# Mutating a minibinder against a Helicobacter Bro-N domain-containing protein

The target is a Bro-N domain-containing protein from Helicobacter.

Target sequence: MQLQVFNHKDLGQVRVIGDNENPLFCLRDICEVLEIGNVSDVKNAINREFEGGVDLIYPIQDSLGRTQQATFITEPQLYFVLMRSDKPKAKPFRQWVVNEVLPSC

Starting binder: SPSSRTIRPWRPLSDGSRLGLALFRLDDFAFLVLVRVDPSGRERYLAVVPLEGPNPARMRRFMRRIRRYFTADEIREALQ

Predicted starting complex, target first:
């Protein structure tokens, strides 16, 4: 799978793997943009409400070159997170993802 | 949840669960959701698509999936 990194000056960085038809989004990056401190709570919410849940774990390298296991979510699961979030950055993030990130995958 | 959710129309399945469509309105976006409710009442999302997304192929794929279960009139009602 090919890693893509999307940067927004104000929102931050989102790592994406897969392709245009089936993009996968780094859950930790989504949570950092939205300023959600408890990644496990988001994962648990997805597991409760999406058939199949969250089970996509892939190795990626951090800024120090160390390999870390990262949880990735699907495009529908990303929409779930975005449409249920009341965080201040949720609106600009939805706009960025829908208008710029997804078309460029 | 910052938006109201209305699940309709309902389509019973052979395993006792039900399928429904939900429309979530959020700011200047709206999302159409295919929902499965099992006999215990647990709701699960099967698919989500933005109504005004830049990639119309997403909406076309979603529509092909839900037309197996819902008529065009039922889908139109869910979008209101």
């Amino acid at each position: 799978m090919q890693l893509q990194v999307f940067n927004h000056k104000d929102l931050g960085q989102v790592r994406v793997i897969g392709d245009n038809e089936n993009p996968l989004f780094c859950l930790r990056d989504i949570c950092e943009v939205l300023e959600i401190g408890n990644v496990s709570d988001v994962k648990n919410a997805i597991n409760r409400e999406f058939e199949g849940g969250v089970d996509l774990i892939y190795p990626i390298q951090d800024s120090l070159g160390r390999t870390q296991q990262a949880t990735f979510i699907t495009e529908p699961q990303l929409y779930f997170v975005l449409m249920r979030s009341d965080k201040p950055k949720a609106k600009p993030f939805r706009q960025w993802v829908v208008n710029e990130v997804l078309p460029s995958c | 949840s910052p938006s109201s959710r209305t699940i309709r129309p309902w389509r019973p399945l052979s395993d006792g669960s039900r399928l429904g469509l939900a429309l979530f309105r959020l700011d200047d976006f709206a999302f159409l959701v295919l929902v499965r409710v099992d006999p215990s009442g647990r709701e699960r999302y099967l698919a989500v698509v933005p109504l005004e997304g830049p990639n119309p192929a997403r909406m076309r794929r979603f529509m092909r999936r839900i037309r197996r279960y819902f008529t065009a009139d039922e889908i139109r009602e869910a979008l209101q």

All structures and binding effects here are computed, not measured, and may be mistaken.

## Trial 1: D27->G

With D27->G, predicted binding comes out weaker than for the starting design. The binder's D27 sits in a loop and forms a salt bridge with the target's R94. Glycine has no side chain to offer this polar partner, and the complex can no longer be modelled reliably. The starting design remains the running best.

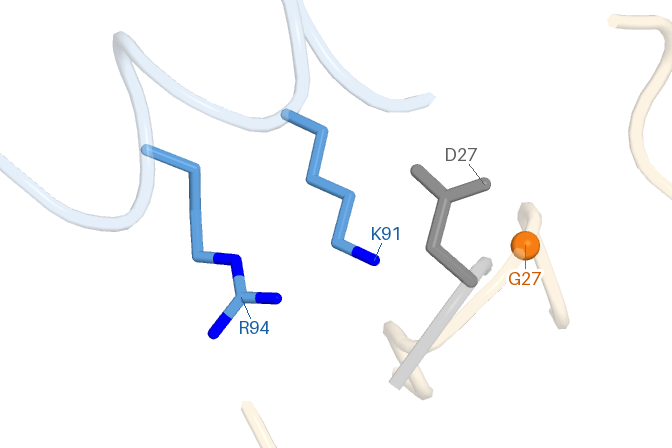
D27->G near the target's K91 and R94, with the old side chain gray, the new one orange and target residues blue. Each close-up shows one of several predicted models, with close polar atoms joined by dashes; only those that persist from model to model count as bonds in the text.

## Trial 2: F24->W and Y45->H

If F24->W and Y45->H are made, binding is predicted to be poorer. The binder's F24, on strand 2, rests against the target's M83. Its Y45, on strand 4, lies against the target's F50, F80 and M83 and makes backbone hydrogen bonds to E49 and E51. The mutant's placement is uncertain. Either the bulkier tryptophan or the more polar histidine could be responsible, and both are dropped.

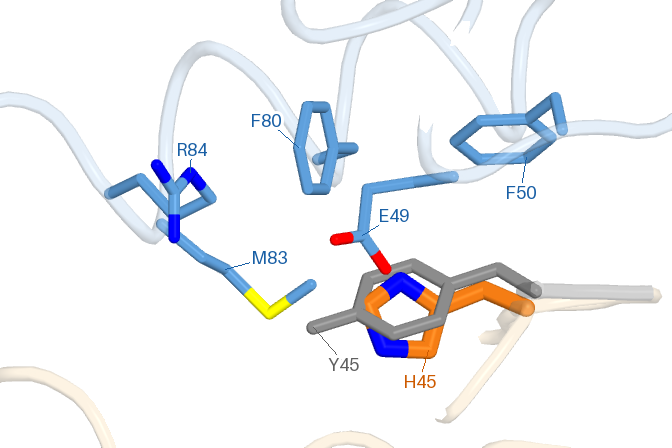
Y45->H with the target's E49, F50, F80, M83 and R84.

## Trial 3: R36->V

Should R36->V be made, recognition of the target is expected to deteriorate. R36, on the binder's strand 3, pairs its positive charge with the target's E51. Valine is short and neutral, so losing that salt bridge is a plausible cause, though no dependable complex emerges to confirm it. Arginine stays.

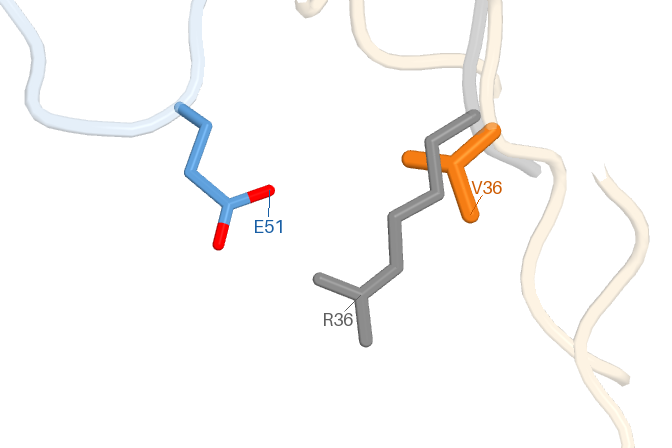
R36->V beside the target's E51.

## Trial 4: E52->R

Here's the takeaway for E52->R: predicted binding improves. The binder's loop glutamate only grazes the target's V98, and the arginine finds no lasting partner. Elsewhere, the binder's R58 gains contact with the target's E21. These contacts don't clearly explain the gain, but the mutant becomes the running best.

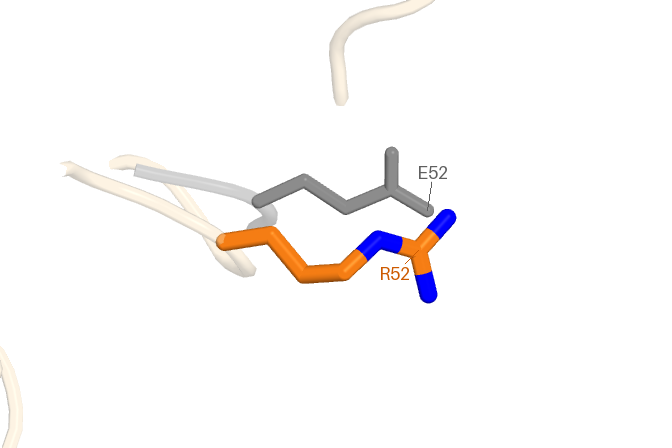
E52->R, with no target residue close enough to be drawn.

## Trial 5: P50->E

P50->E seems to diminish predicted affinity sharply. The binder's P50, on strand 4, sits against the ring of the target's Y79. Glutamate replaces a rigid, nonpolar residue with a flexible, charged one, probably a poor match for that aromatic surface. No convincing binding arrangement remains, and proline is kept.

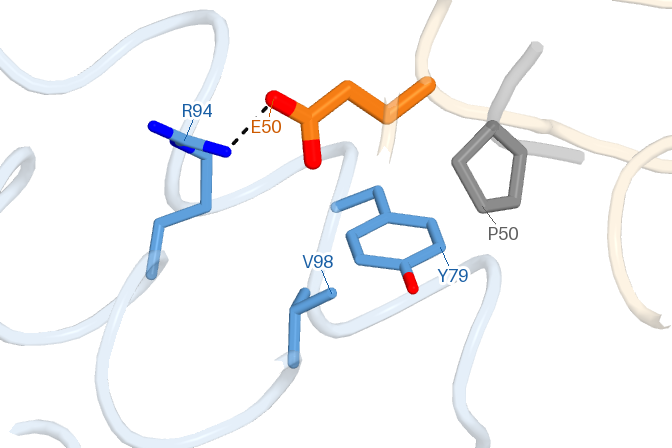
P50->E with the target's Y79, R94 and V98.

## Trial 6: F29->I

F29->I yields a binder predicted to grip the target about as firmly as the running best. From a binder loop, F29 lies along R94, Q95 and V98 of a target helix. The shorter isoleucine keeps R94 and Q95 but lets go of V98, which suggests an aromatic ring is dispensable here. The running best keeps F29.

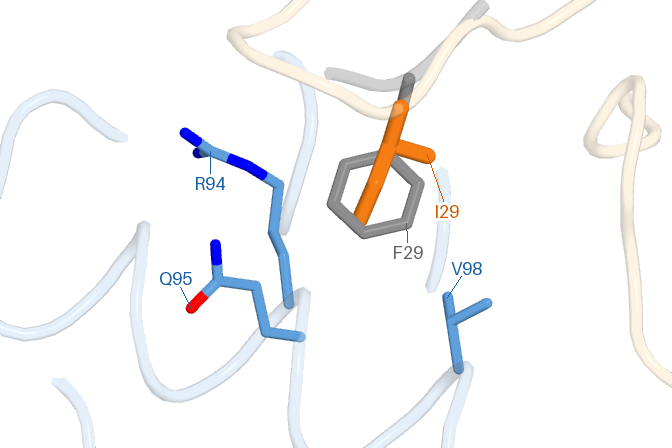
F29->I against the target's R94, Q95 and V98.

## Trial 7: V48->I

With V48->I, computed binding comes out stronger than for the running best. Valine, on the binder's strand 4, touches the target's F50, P76 and Y79. Isoleucine keeps F50 and Y79, gives up P76 in this model, and reaches F80 and M83. Its extra carbon may fill more of the hydrophobic patch in this design, and it is carried forward.

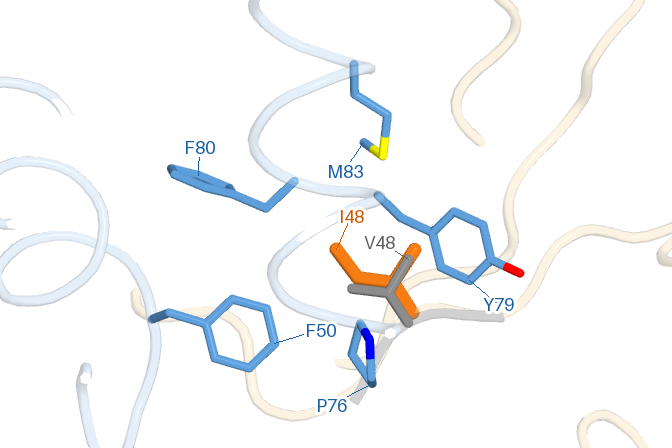
V48->I among the target's F50, P76, Y79, F80 and M83.

## Trial 8: F29->M

If F29->M is made, binding to the target is likely to be better. Methionine covers the same target residues as phenylalanine: R94, Q95 and V98. The changes appear next door, where the binder's D27 gains a salt bridge to the target's K91, and its D28 touches K91 and pairs with R94. A flexible side chain may let this acidic loop settle against the basic helix. M29 joins the running best.

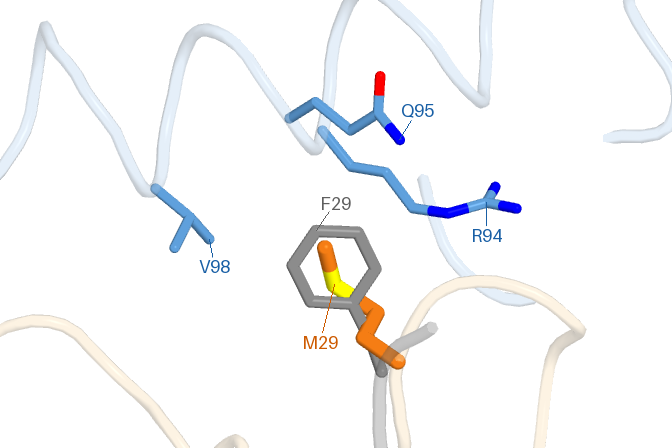
F29->M alongside the target's R94, Q95 and V98.

## Trial 9: F24->L

Should F24->L be made, modelled recognition of the target will deteriorate. Leucine still meets the target's M83, but the binder's D27 loses its salt bridge to K91 and its M29 slips off Q95. Phenylalanine's size and flat shape may help position the neighboring loop, so being hydrophobic is apparently not enough. F24 stays.

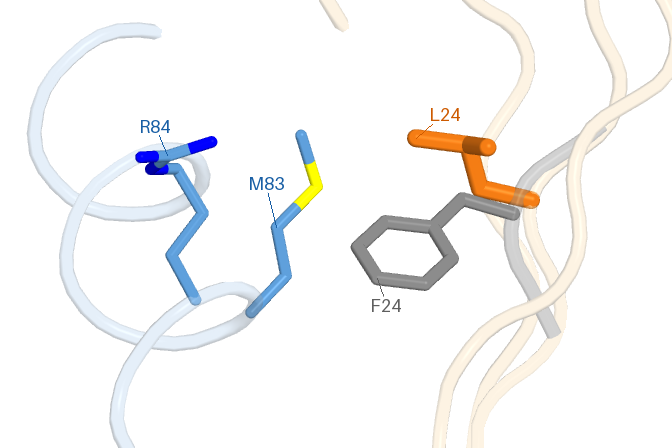
F24->L next to the target's M83 and R84.

## Trial 10: D27->S

The takeaway for D27->S is that predicted binding holds steady. Aspartate's salt bridges to the target's K91 and R94 give way to a serine hydrogen bond with K91. Meanwhile, the binder's V33 and R42 pick up the target's M83 and R48, respectively. Set beside the glycine result, this suggests that a polar side chain matters more than the charge itself. The running best retains D27.

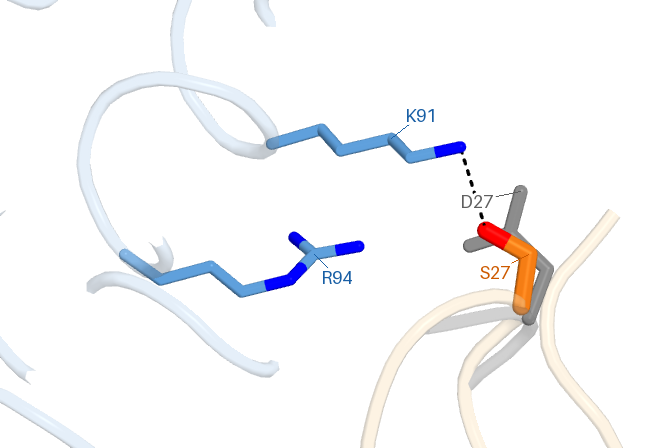
D27->S facing the target's K91 and R94.

## Trial 11: R58->A

R58->A seems to leave computed affinity about intact. R58, on the binder's helix, hydrogen bonds to the backbone of the target's N20, touches E21 and forms a salt bridge with E75. Alanine only brushes E75, but the binder's N55 steps in with hydrogen bonds to E75 and the E21 backbone. That may compensate, even though the binder's 27–29 loop loses contact with the target's K91 and Q95. The mutation is not adopted.

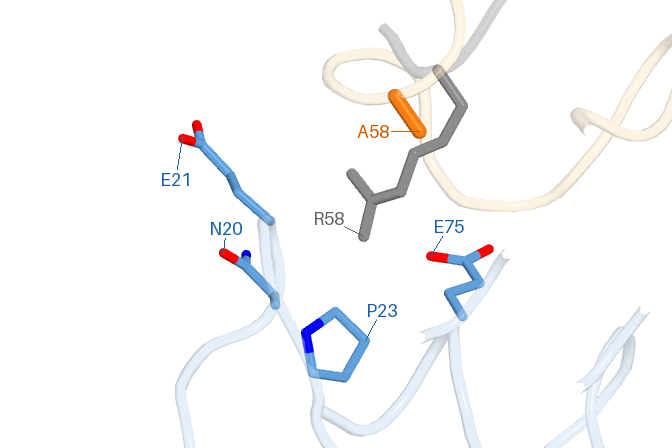
R58->A near the target's N20, E21, P23 and E75.

## Trial 12: L26->K

L26->K yields a binder expected to grip the target less firmly than the running best. This loop leucine touches the target's M83 and R94. Lysine keeps M83 and forms a salt bridge with the target's D86, but leaves R94, while the binder's D27 and M29 lose K91 and Q95, respectively. The new charge pair apparently cannot make up for the disturbed loop, so leucine stays.

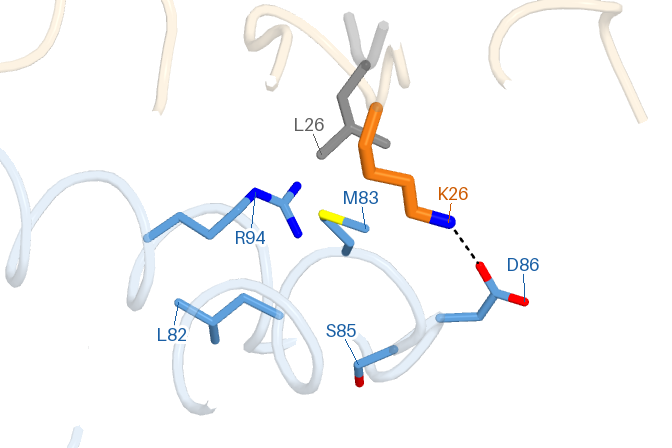
L26->K with the target's L82, M83, S85, D86 and R94.

## Trial 13: I48->V and N55->S

With I48->V and N55->S, predicted binding comes out stronger than for the running best. Back at binder position 48, valine keeps the target's F50, P76 and Y79 but gives up F80 and M83. In the binder's loop, serine loses asparagine's hydrogen bond to the target's N20 and finds no stable replacement.

Elsewhere, the binder's R58 gains a hydrogen bond to N20, and its R44 and R61 bond to the target backbone at N47 and E21, respectively. Its Y45 stops resting on the target's E49, and R58 on E21. The new hydrogen bonds may outweigh the losses, but neither mutation can be credited alone. Both are carried forward.

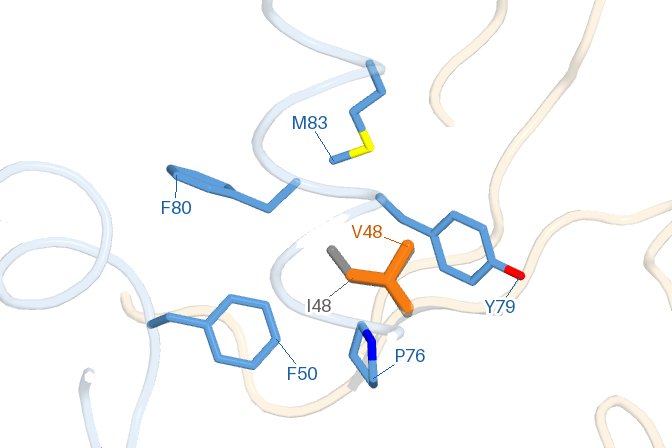
I48->V among the target's F50, P76, Y79, F80 and M83.

## Trial 14: F24->Y and Y45->H

If F24->Y and Y45->H are made, binding is likely to be far poorer. The binder's F24 now touches the target's M83 and R84, while its Y45 still covers F50, F80 and M83. Both mutations add polarity around M83, and the modelled complex becomes unreliable. Y45->H is shared with trial 2, which makes it a suspect, but it has not been tested alone. Neither is kept.

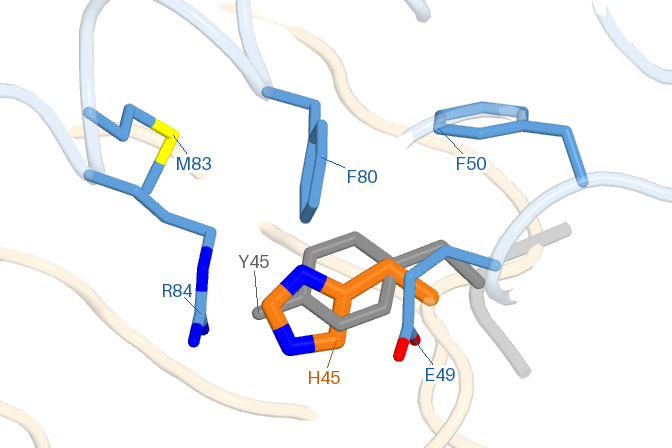
Y45->H beside the target's E49, F50, F80, M83 and R84.

## Trial 15: M29->H and F31->V

Should M29->H and F31->V be made, recognition is predicted to deteriorate badly. The binder's M29 lines the target's R94, Q95 and V98, and its F31, on strand 3, covers Y79 and M83. Histidine is more polar than methionine and valine much smaller than phenylalanine, so either could spoil the nonpolar fit. The mutant cannot be placed with confidence, and the running best stands.

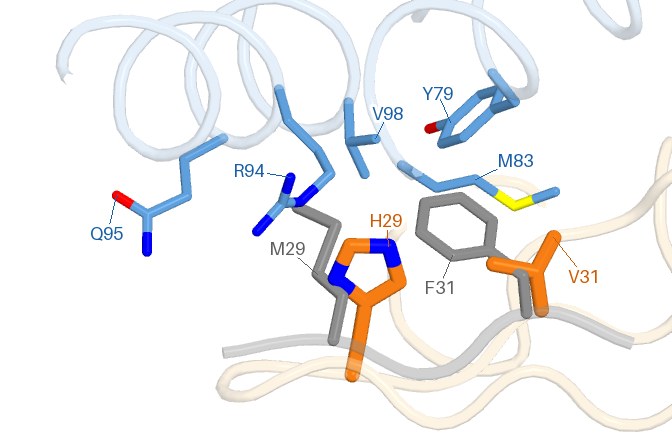
M29->H and F31->V with the target's Y79, M83, R94, Q95 and V98.

## Trial 16: D27->V

For D27->V, the takeaway is that predicted binding falls steeply. Valine touches the target's K91 but cannot replace the salt bridges to K91 and R94. The binder's R44 also loses the target's N47 backbone, and its V48 loses F50. Like glycine, and unlike serine, valine has no side-chain hydrogen bond to offer, which probably explains the direction of the change. D27 stays.

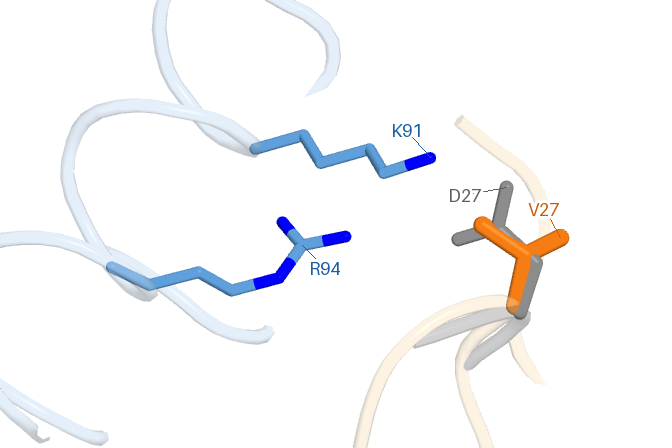
D27->V near the target's K91 and R94.

## Trial 17: F31->I and R61->H

Together, F31->I and R61->H seem to diminish predicted affinity greatly. Isoleucine removes the binder's ring from the target's Y79 and M83, while histidine shortens the helix side chain that reaches the target's E21 backbone. No trustworthy complex results. As in trial 15, losing F31 may be the problem, but a second mutation clouds the reading. Both are dropped.

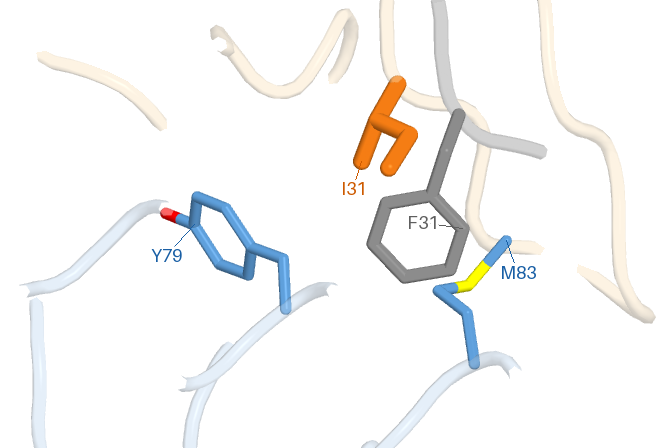
F31->I next to the target's Y79 and M83.

## What this target wants from a binder

The best design overall comes from trial 13 and carries F29->M, E52->R and N55->S. It is predicted to bind far better than the start, and its interface is modelled with confidence.

Final binder: SPSSRTIRPWRPLSDGSRLGLALFRLDDMAFLVLVRVDPSGRERYLAVVPLRGPSPARMRRFMRRIRRYFTADEIREALQ

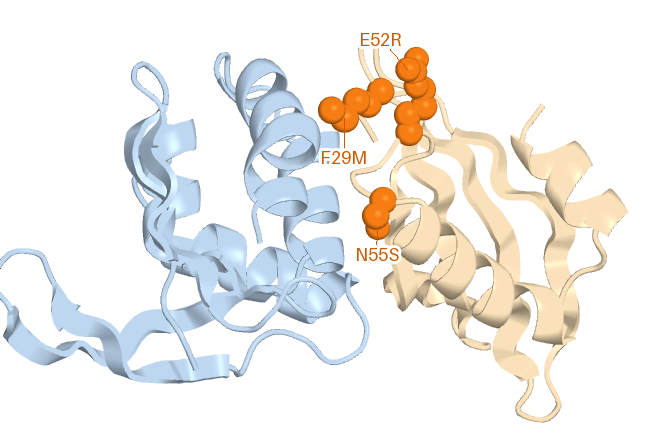
The final complex, with the target pale blue, the binder pale orange and side chains that differ from the start as orange spheres.

The predictions favor nonpolar cover over the target's F50, Y79, F80 and M83. The binder supplies it with aromatic F24, F31 and Y45, plus L26, P50 and valine or isoleucine at 48. Y45 also ties the binder's strand to the target backbone at E49 and E51. The case for the rings at 31 and 45 rests only on paired mutations.

Along the target's K91–V98 stretch, the predictions favor flexible methionine at binder position 29, an acidic D28, and a hydrogen-bonding side chain at 27, either aspartate or serine. The target's E51 is best met by a positive charge, supplied by the binder's R36 and R44. The binder's R58 looks replaceable, at least while N55 is there to step in.

The computed results argue against charges at binder positions 26 and 50, leucine at 24, valine at 36, and glycine or valine at 27.